# Mutations at the interface of a minibinder designed against TsaE

The target is TsaE, a bacterial protein involved in making the tRNA modification threonylcarbamoyladenosine.

Target sequence: MDQSSETRSPQQTVETARAFAASIRPGDVIALSGPLGAGKTLFARGVIAALQGGLDTFQGSPTFALVQEYLTAAFPVYHFDFYRIRNARELFDIGWDEYCSGRAVCIVEWAERFPEVLPGHTRWVTFEITGDELRVIRFSQPGQRGL

The starting design is a minibinder of 77 residues: MELKEIDSLRIRGTKIKVELIDENSVLVTFGKNRKEILPIKDGIVEFSFKGYRIRLSIELKNGKVVNLLREVFREDD

The site centres on a target strand, L66 to L71, with which the binder's seventh strand pairs through backbone hydrogen bonds. On one side lie target loops carrying F58, F64 and A65. On the other lie R86 and a helical region where hydrophobic I94 sits among the acidic E90, D93, D97 and E98.

All structures and binding effects described here are computed, and none is measured. Each variant mutates the best binder so far, called the reference, and is compared with it.

## R12E

R12E leaves predicted binding about the same, so the starting design remains the reference. Either residue in this binder loop touches target D93 and shares a backbone hydrogen bond with it. That bond needs no particular side chain, which may explain why a like charge nearby is tolerated.

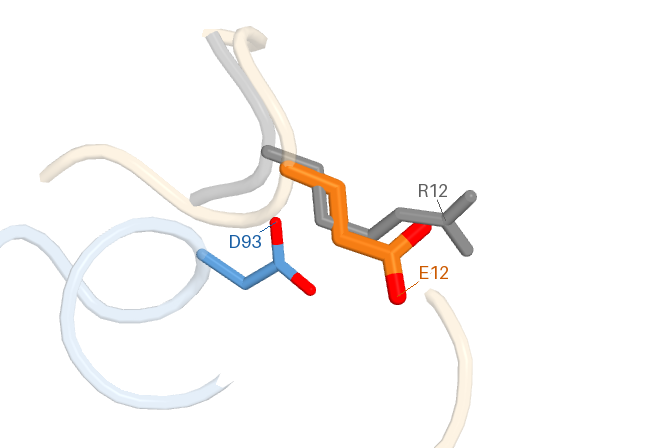
R12E beside target D93, with the old side chain gray, the new one orange and target residues blue. Here and below, any dashes link polar atoms that lie close in one sampled model; some don't hold up in repeat predictions, and the text doesn't count them.

## E71Q and R74Q

With E71Q and R74Q, computed binding goes down sharply, and the pair is discarded. In the seventh strand, binder E71 hydrogen-bonds to target Q68, while binder R74 reaches the backbone of target R84 and forms a salt bridge with E90. The glutamines lose these interactions and the pose shifts, although binder Q74 finds target F64 and R86.

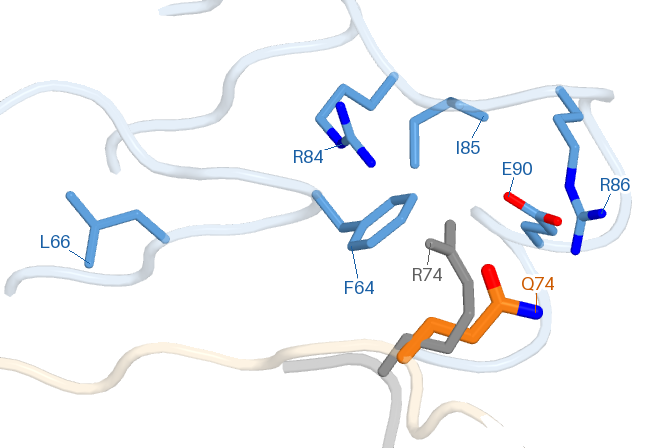
R74Q with target F64, R84, R86 and E90.

## R10N

R10N makes little difference to the prediction and is not retained. On the binder's first strand, a salt bridge to target E98 becomes a hydrogen bond, so a neutral polar partner seems sufficient here.

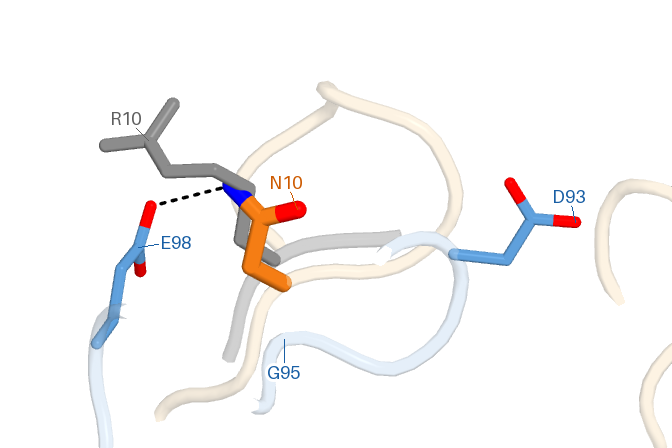
R10N with target D93, G95 and E98.

## I11V and N67F

The variant with I11V and N67F is predicted to bind far worse and is dropped. In the reference, binder I11 rests against target I94, and binder N67 against target T72. The variant cannot be placed reliably on the target, so no contacts are available to explain the result.

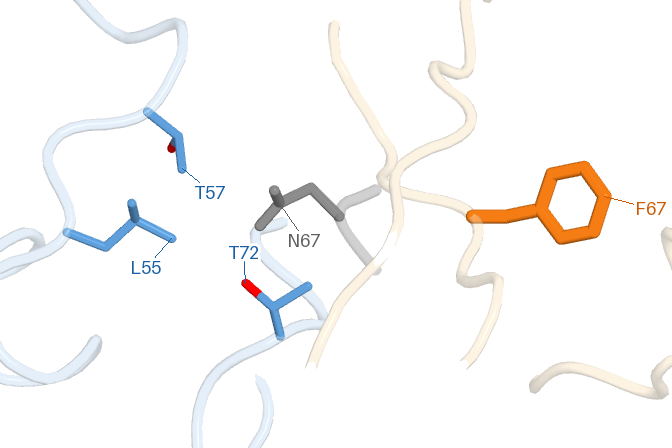
N67F, laid onto the earlier design's pose, with target L55, T57 and T72.

## R70K

R70K is predicted to improve binding and gives the new reference. Lysine preserves the backbone hydrogen bond and salt bridge with target E69, but gives up arginine's hydrogen bond to target Y99. Binder Y52 also switches its hydrogen bond from target D93 to E90. The smaller cation may fit the paired strands more easily, though the contacts do not establish this.

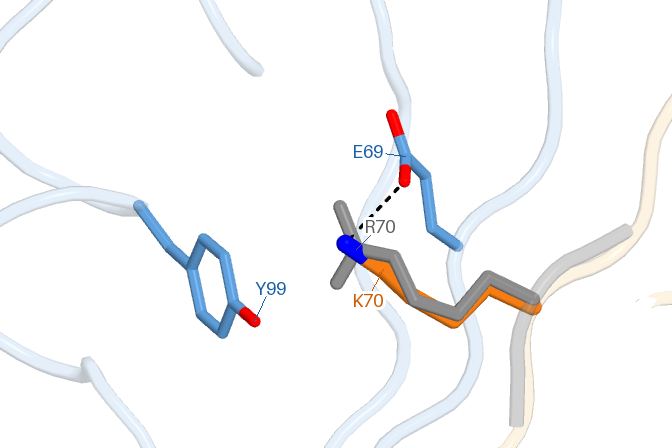
R70K with target E69 and Y99.

## L69F and R74N

Combining L69F with R74N comes out far behind in the prediction, and the reference stands. Binder F69 adds target Q59 and Q68 to leucine's contact with Y70. Binder N74, however, trades the salt bridge with target E90 for a hydrogen bond and no longer reaches R84 or R86. Lost reach and charge are a plausible cause, but the mutations are not separated.

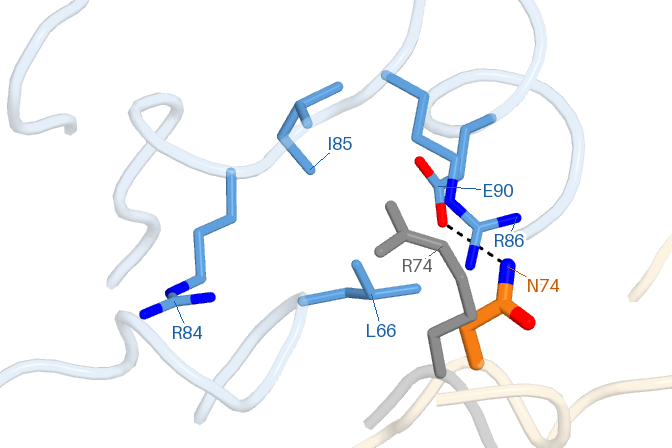
R74N with target R84, R86 and E90.

## E71D and F73L

For E71D with F73L, the predicted effect is negative, and neither is kept. The shorter aspartate still hydrogen-bonds to target Q68 but loses the bond to the target S61 backbone. Binder L73 covers target F64 and A65 as phenylalanine does, with a smaller surface. Either shortening could be responsible.

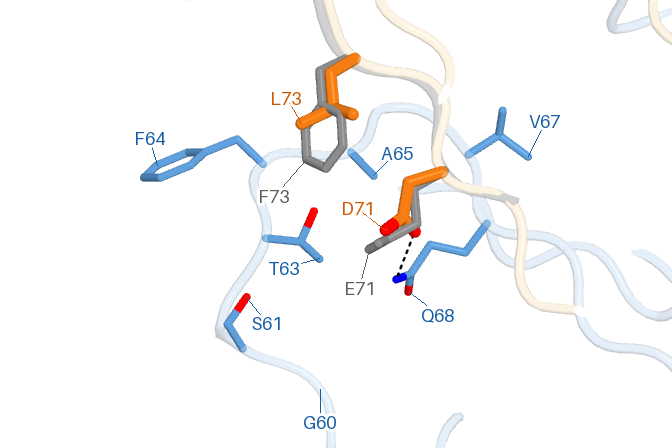
E71D and F73L with target S61, F64, A65 and Q68.

## R10A and I11F

R10A and I11F together are predicted to impair binding severely and are set aside. Binder R10 now forms salt bridges with target D97 and E98, which alanine cannot replace. Binder F11 still meets target I94, though a rigid ring may fit there less well than isoleucine.

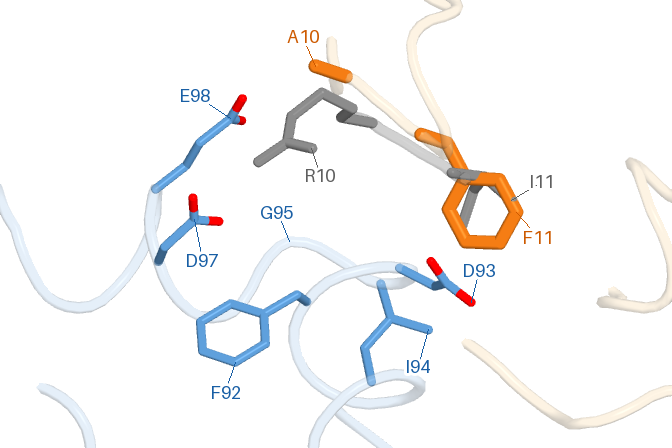
R10A and I11F with target I94, D97 and E98.

## E19Y and S57Q

With E19Y and S57Q, computed binding goes up, and this variant becomes the reference. Binder position 19 has no persistent target contact before or after. In the sixth strand, glutamine reaches target F58 where the shorter serine does not, and elsewhere binder K15 gains a salt bridge with target E98. Both contacts may help, but neither mutation can be credited alone.

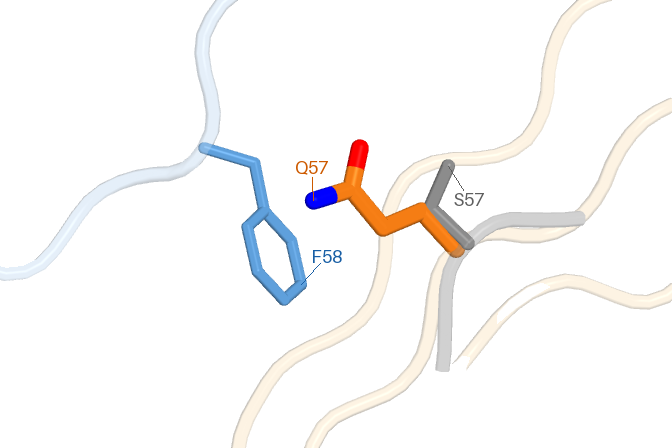
S57Q beside target F58.

## L68I and R74N

L68I with R74N is predicted to bind much worse, leaving the reference unchanged. Binder L68 lies against target L71 and shares a backbone hydrogen bond with it, whereas isoleucine, branched close to the backbone, only grazes that strand. Binder N74 again loses the target R84 backbone and the E90 salt bridge. Both ends of the paired strand thus give up contacts.

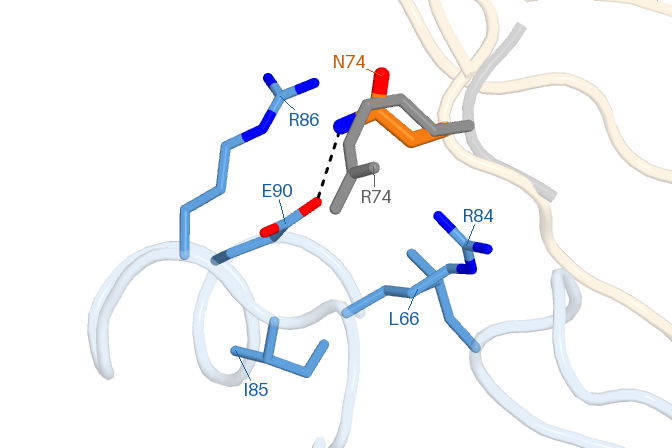
R74N with target R84, R86 and E90.

## L69M and E71N

The prediction puts L69M with E71N behind the reference, which stays. Methionine keeps contact with target Y70 but exchanges F58 for Q59. Asparagine, like aspartate earlier, holds target Q68 and loses S61, suggesting that glutamate's length helps it span both.

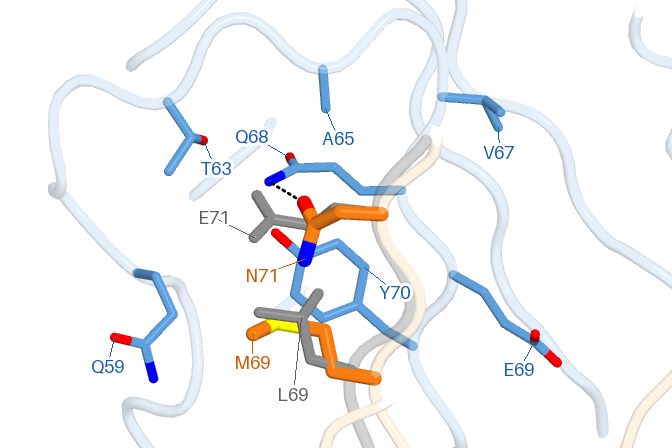
L69M and E71N with target Q59, Q68 and Y70.

## Y52F

Y52F has essentially no predicted effect and is not adopted. Removing the hydroxyl from this sixth-strand residue removes its hydrogen bond to target E90, but the ring still lies against target L66 and I94 and also touches E90 and D93. The ring therefore appears to matter more than the hydroxyl.

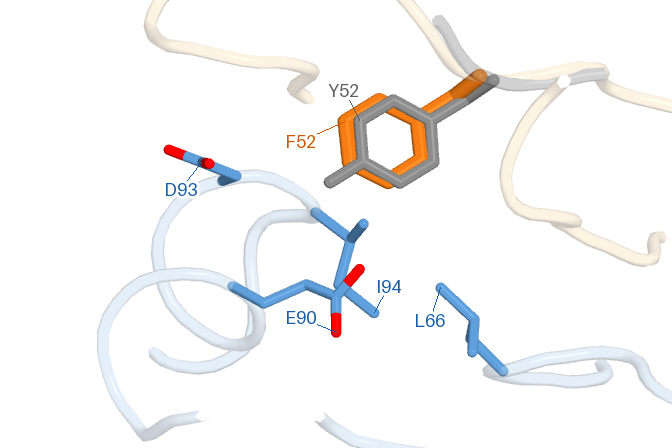
Y52F with target L66, E90, D93 and I94.

## D7N and L56I

The variant carrying D7N and L56I is predicted to bind better and takes over as the reference. On the first strand, binder D7 places a negative charge near target E69, and asparagine turns that repulsion into a hydrogen bond. This is the likelier explanation, since binder position 56 has no lasting target contact, although an indirect effect of L56I remains possible.

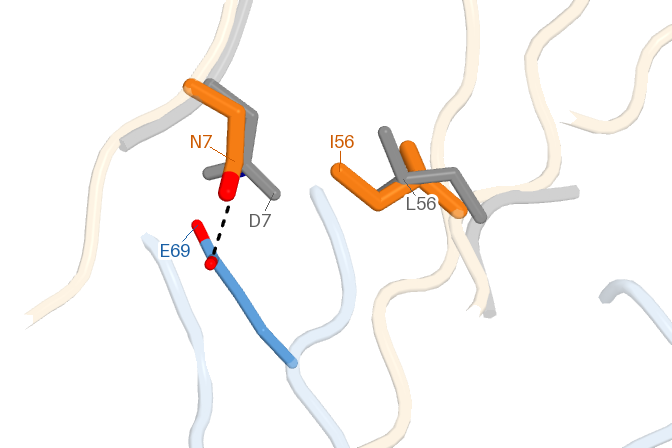
D7N and L56I, with target E69.

## Y52A and F73L

Y52A with F73L is predicted to impair binding and is not carried forward. Alanine gives up tyrosine's contacts with target L66, E90 and I94. Binder L73 retains target F64 and A65 but loses S61. Removing aromatic bulk probably leaves the interface less well filled, with each mutation's share unresolved.

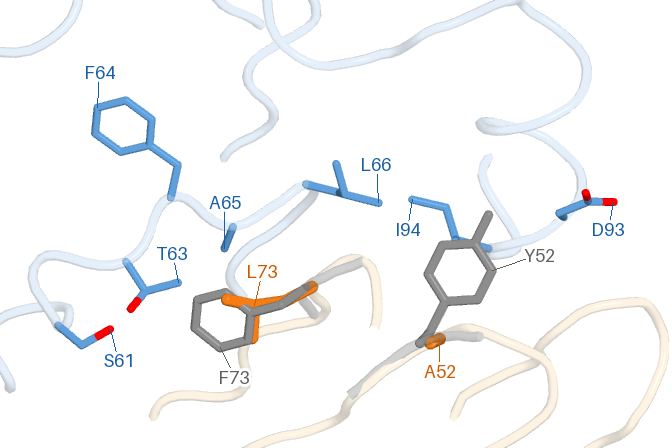
Y52A and F73L with target S61, F64, A65, L66 and I94.

## I58F and L69S

Computed binding goes down steeply with I58F and L69S, so both are discarded. Binder position 58 makes little contact with either side chain. Binder L69 sits against target F58, Q68 and Y70, all of which the small, polar serine loses. Binder Q57 and N67 also part from target F58, suggesting a wider loosening around that ring.

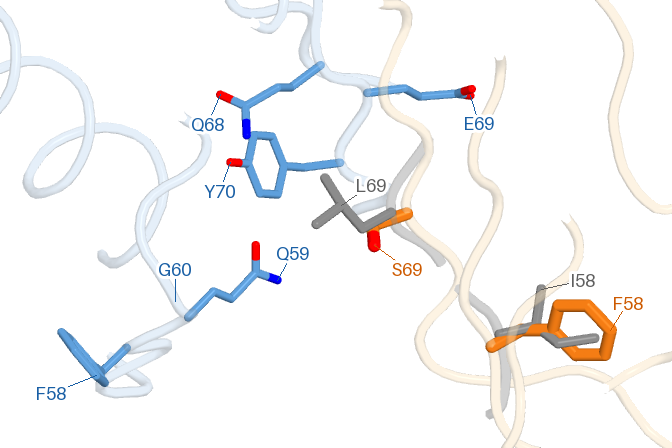
I58F and L69S with target F58, Q68 and Y70.

## L69Q

L69Q is predicted to bind worse, and leucine stays. Glutamine touches target Y70 but loses F58 and Q68, and binder N67 loses its hydrogen bond to the target D56 backbone. This single mutation suggests that an amide is a poor substitute for a nonpolar side chain between the aromatic rings.

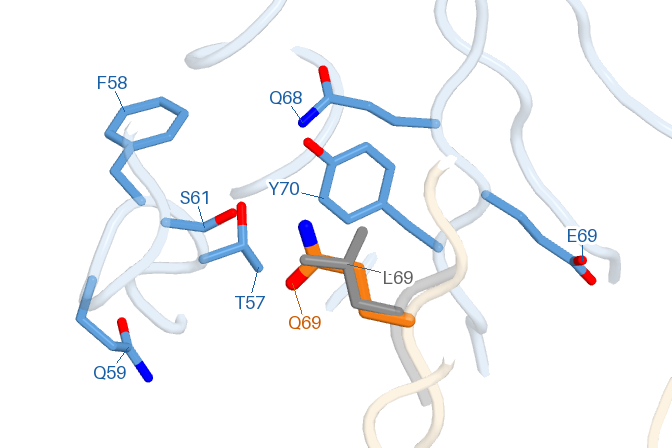
L69Q with target F58, Q68 and Y70.

## R10N and L69R

R10N with L69R comes out behind in the prediction and is not kept. Binder R69 touches target F58 and Y70 and hydrogen-bonds to the F58 backbone, but brings charge into an aromatic patch. Binder N10 replaces salt bridges to target D97 and E98 with a hydrogen bond to E98. Its earlier neutral result points toward L69R, though that comparison involved no D97 bridge.

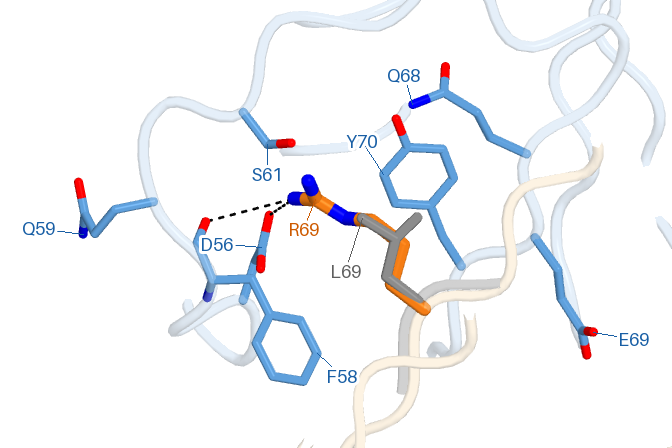
L69R with target F58, Q68 and Y70.

## L69G

The predicted effect of L69G is negative, and the reference holds. Without a side chain, the position loses target F58, Q68 and Y70, and binder N67 detaches from target D56 and F58. Glycine's flexibility may also make the strand less regular.

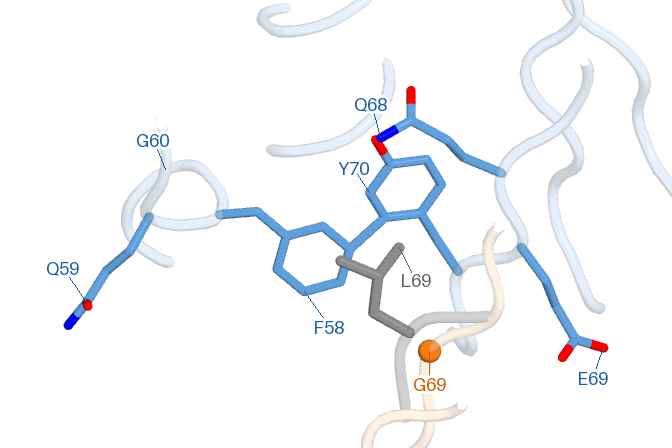
L69G with target F58, Q68 and Y70.

## I11Y and N67L

I11Y and N67L are predicted to impair binding greatly and are dropped. Binder Y11 contacts target D93 instead of the hydrophobic I94. Binder L67 moves from target F58 to T57 and cannot make asparagine's hydrogen bond to the D56 backbone. Either loss could account for the result.

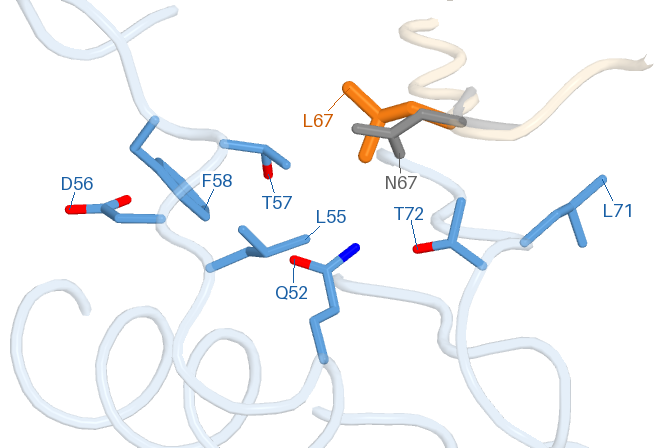
N67L with target D56, T57 and F58.

## The final design

The best design carries D7N, E19Y, L56I, S57Q and R70K. It is predicted to bind far better than the starting design, and its interface is modelled with confidence.

Final sequence: MELKEINSLRIRGTKIKVYLIDENSVLVTFGKNRKEILPIKDGIVEFSFKGYRIRIQIELKNGKVVNLLKEVFREDD

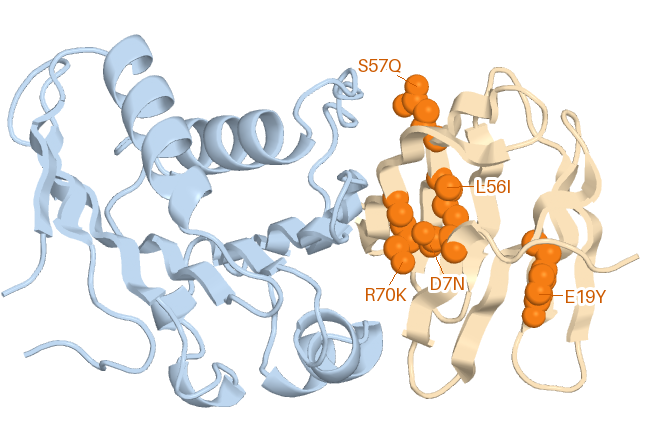
The final complex, with the target pale blue, the binder pale orange and side chains that differ from the start as orange spheres.

## What the target asks of a binder

The predictions favor a binder strand paired with target L66 to L71, with backbone hydrogen bonds from binder K70 and V72. Along it, they favor leucine at binder position 69 against target F58 and Y70, and lysine at 70 opposite target E69. Binder N67, L68, E71, F73 and R74 also appear worth preserving, though each is changed only alongside another mutation. E71 supplies the length to reach target S61 and Q68, and R74 the length and charge to link the target R84 backbone with E90.

Around target I94, the predictions support an aromatic ring at binder position 52 and, less directly, isoleucine at 11. Target D97 and E98 suit a basic or hydrogen-bonding residue at binder position 10, while position 12 accepts either charge. Neutral N7 near target E69 and the longer Q57 against target F58 both accompany predicted gains.

The changes to avoid, on these predictions, are a polar or absent side chain at binder position 69, shorter or uncharged residues at 71 and 74, and probably an acid at 7 or a ring at 11.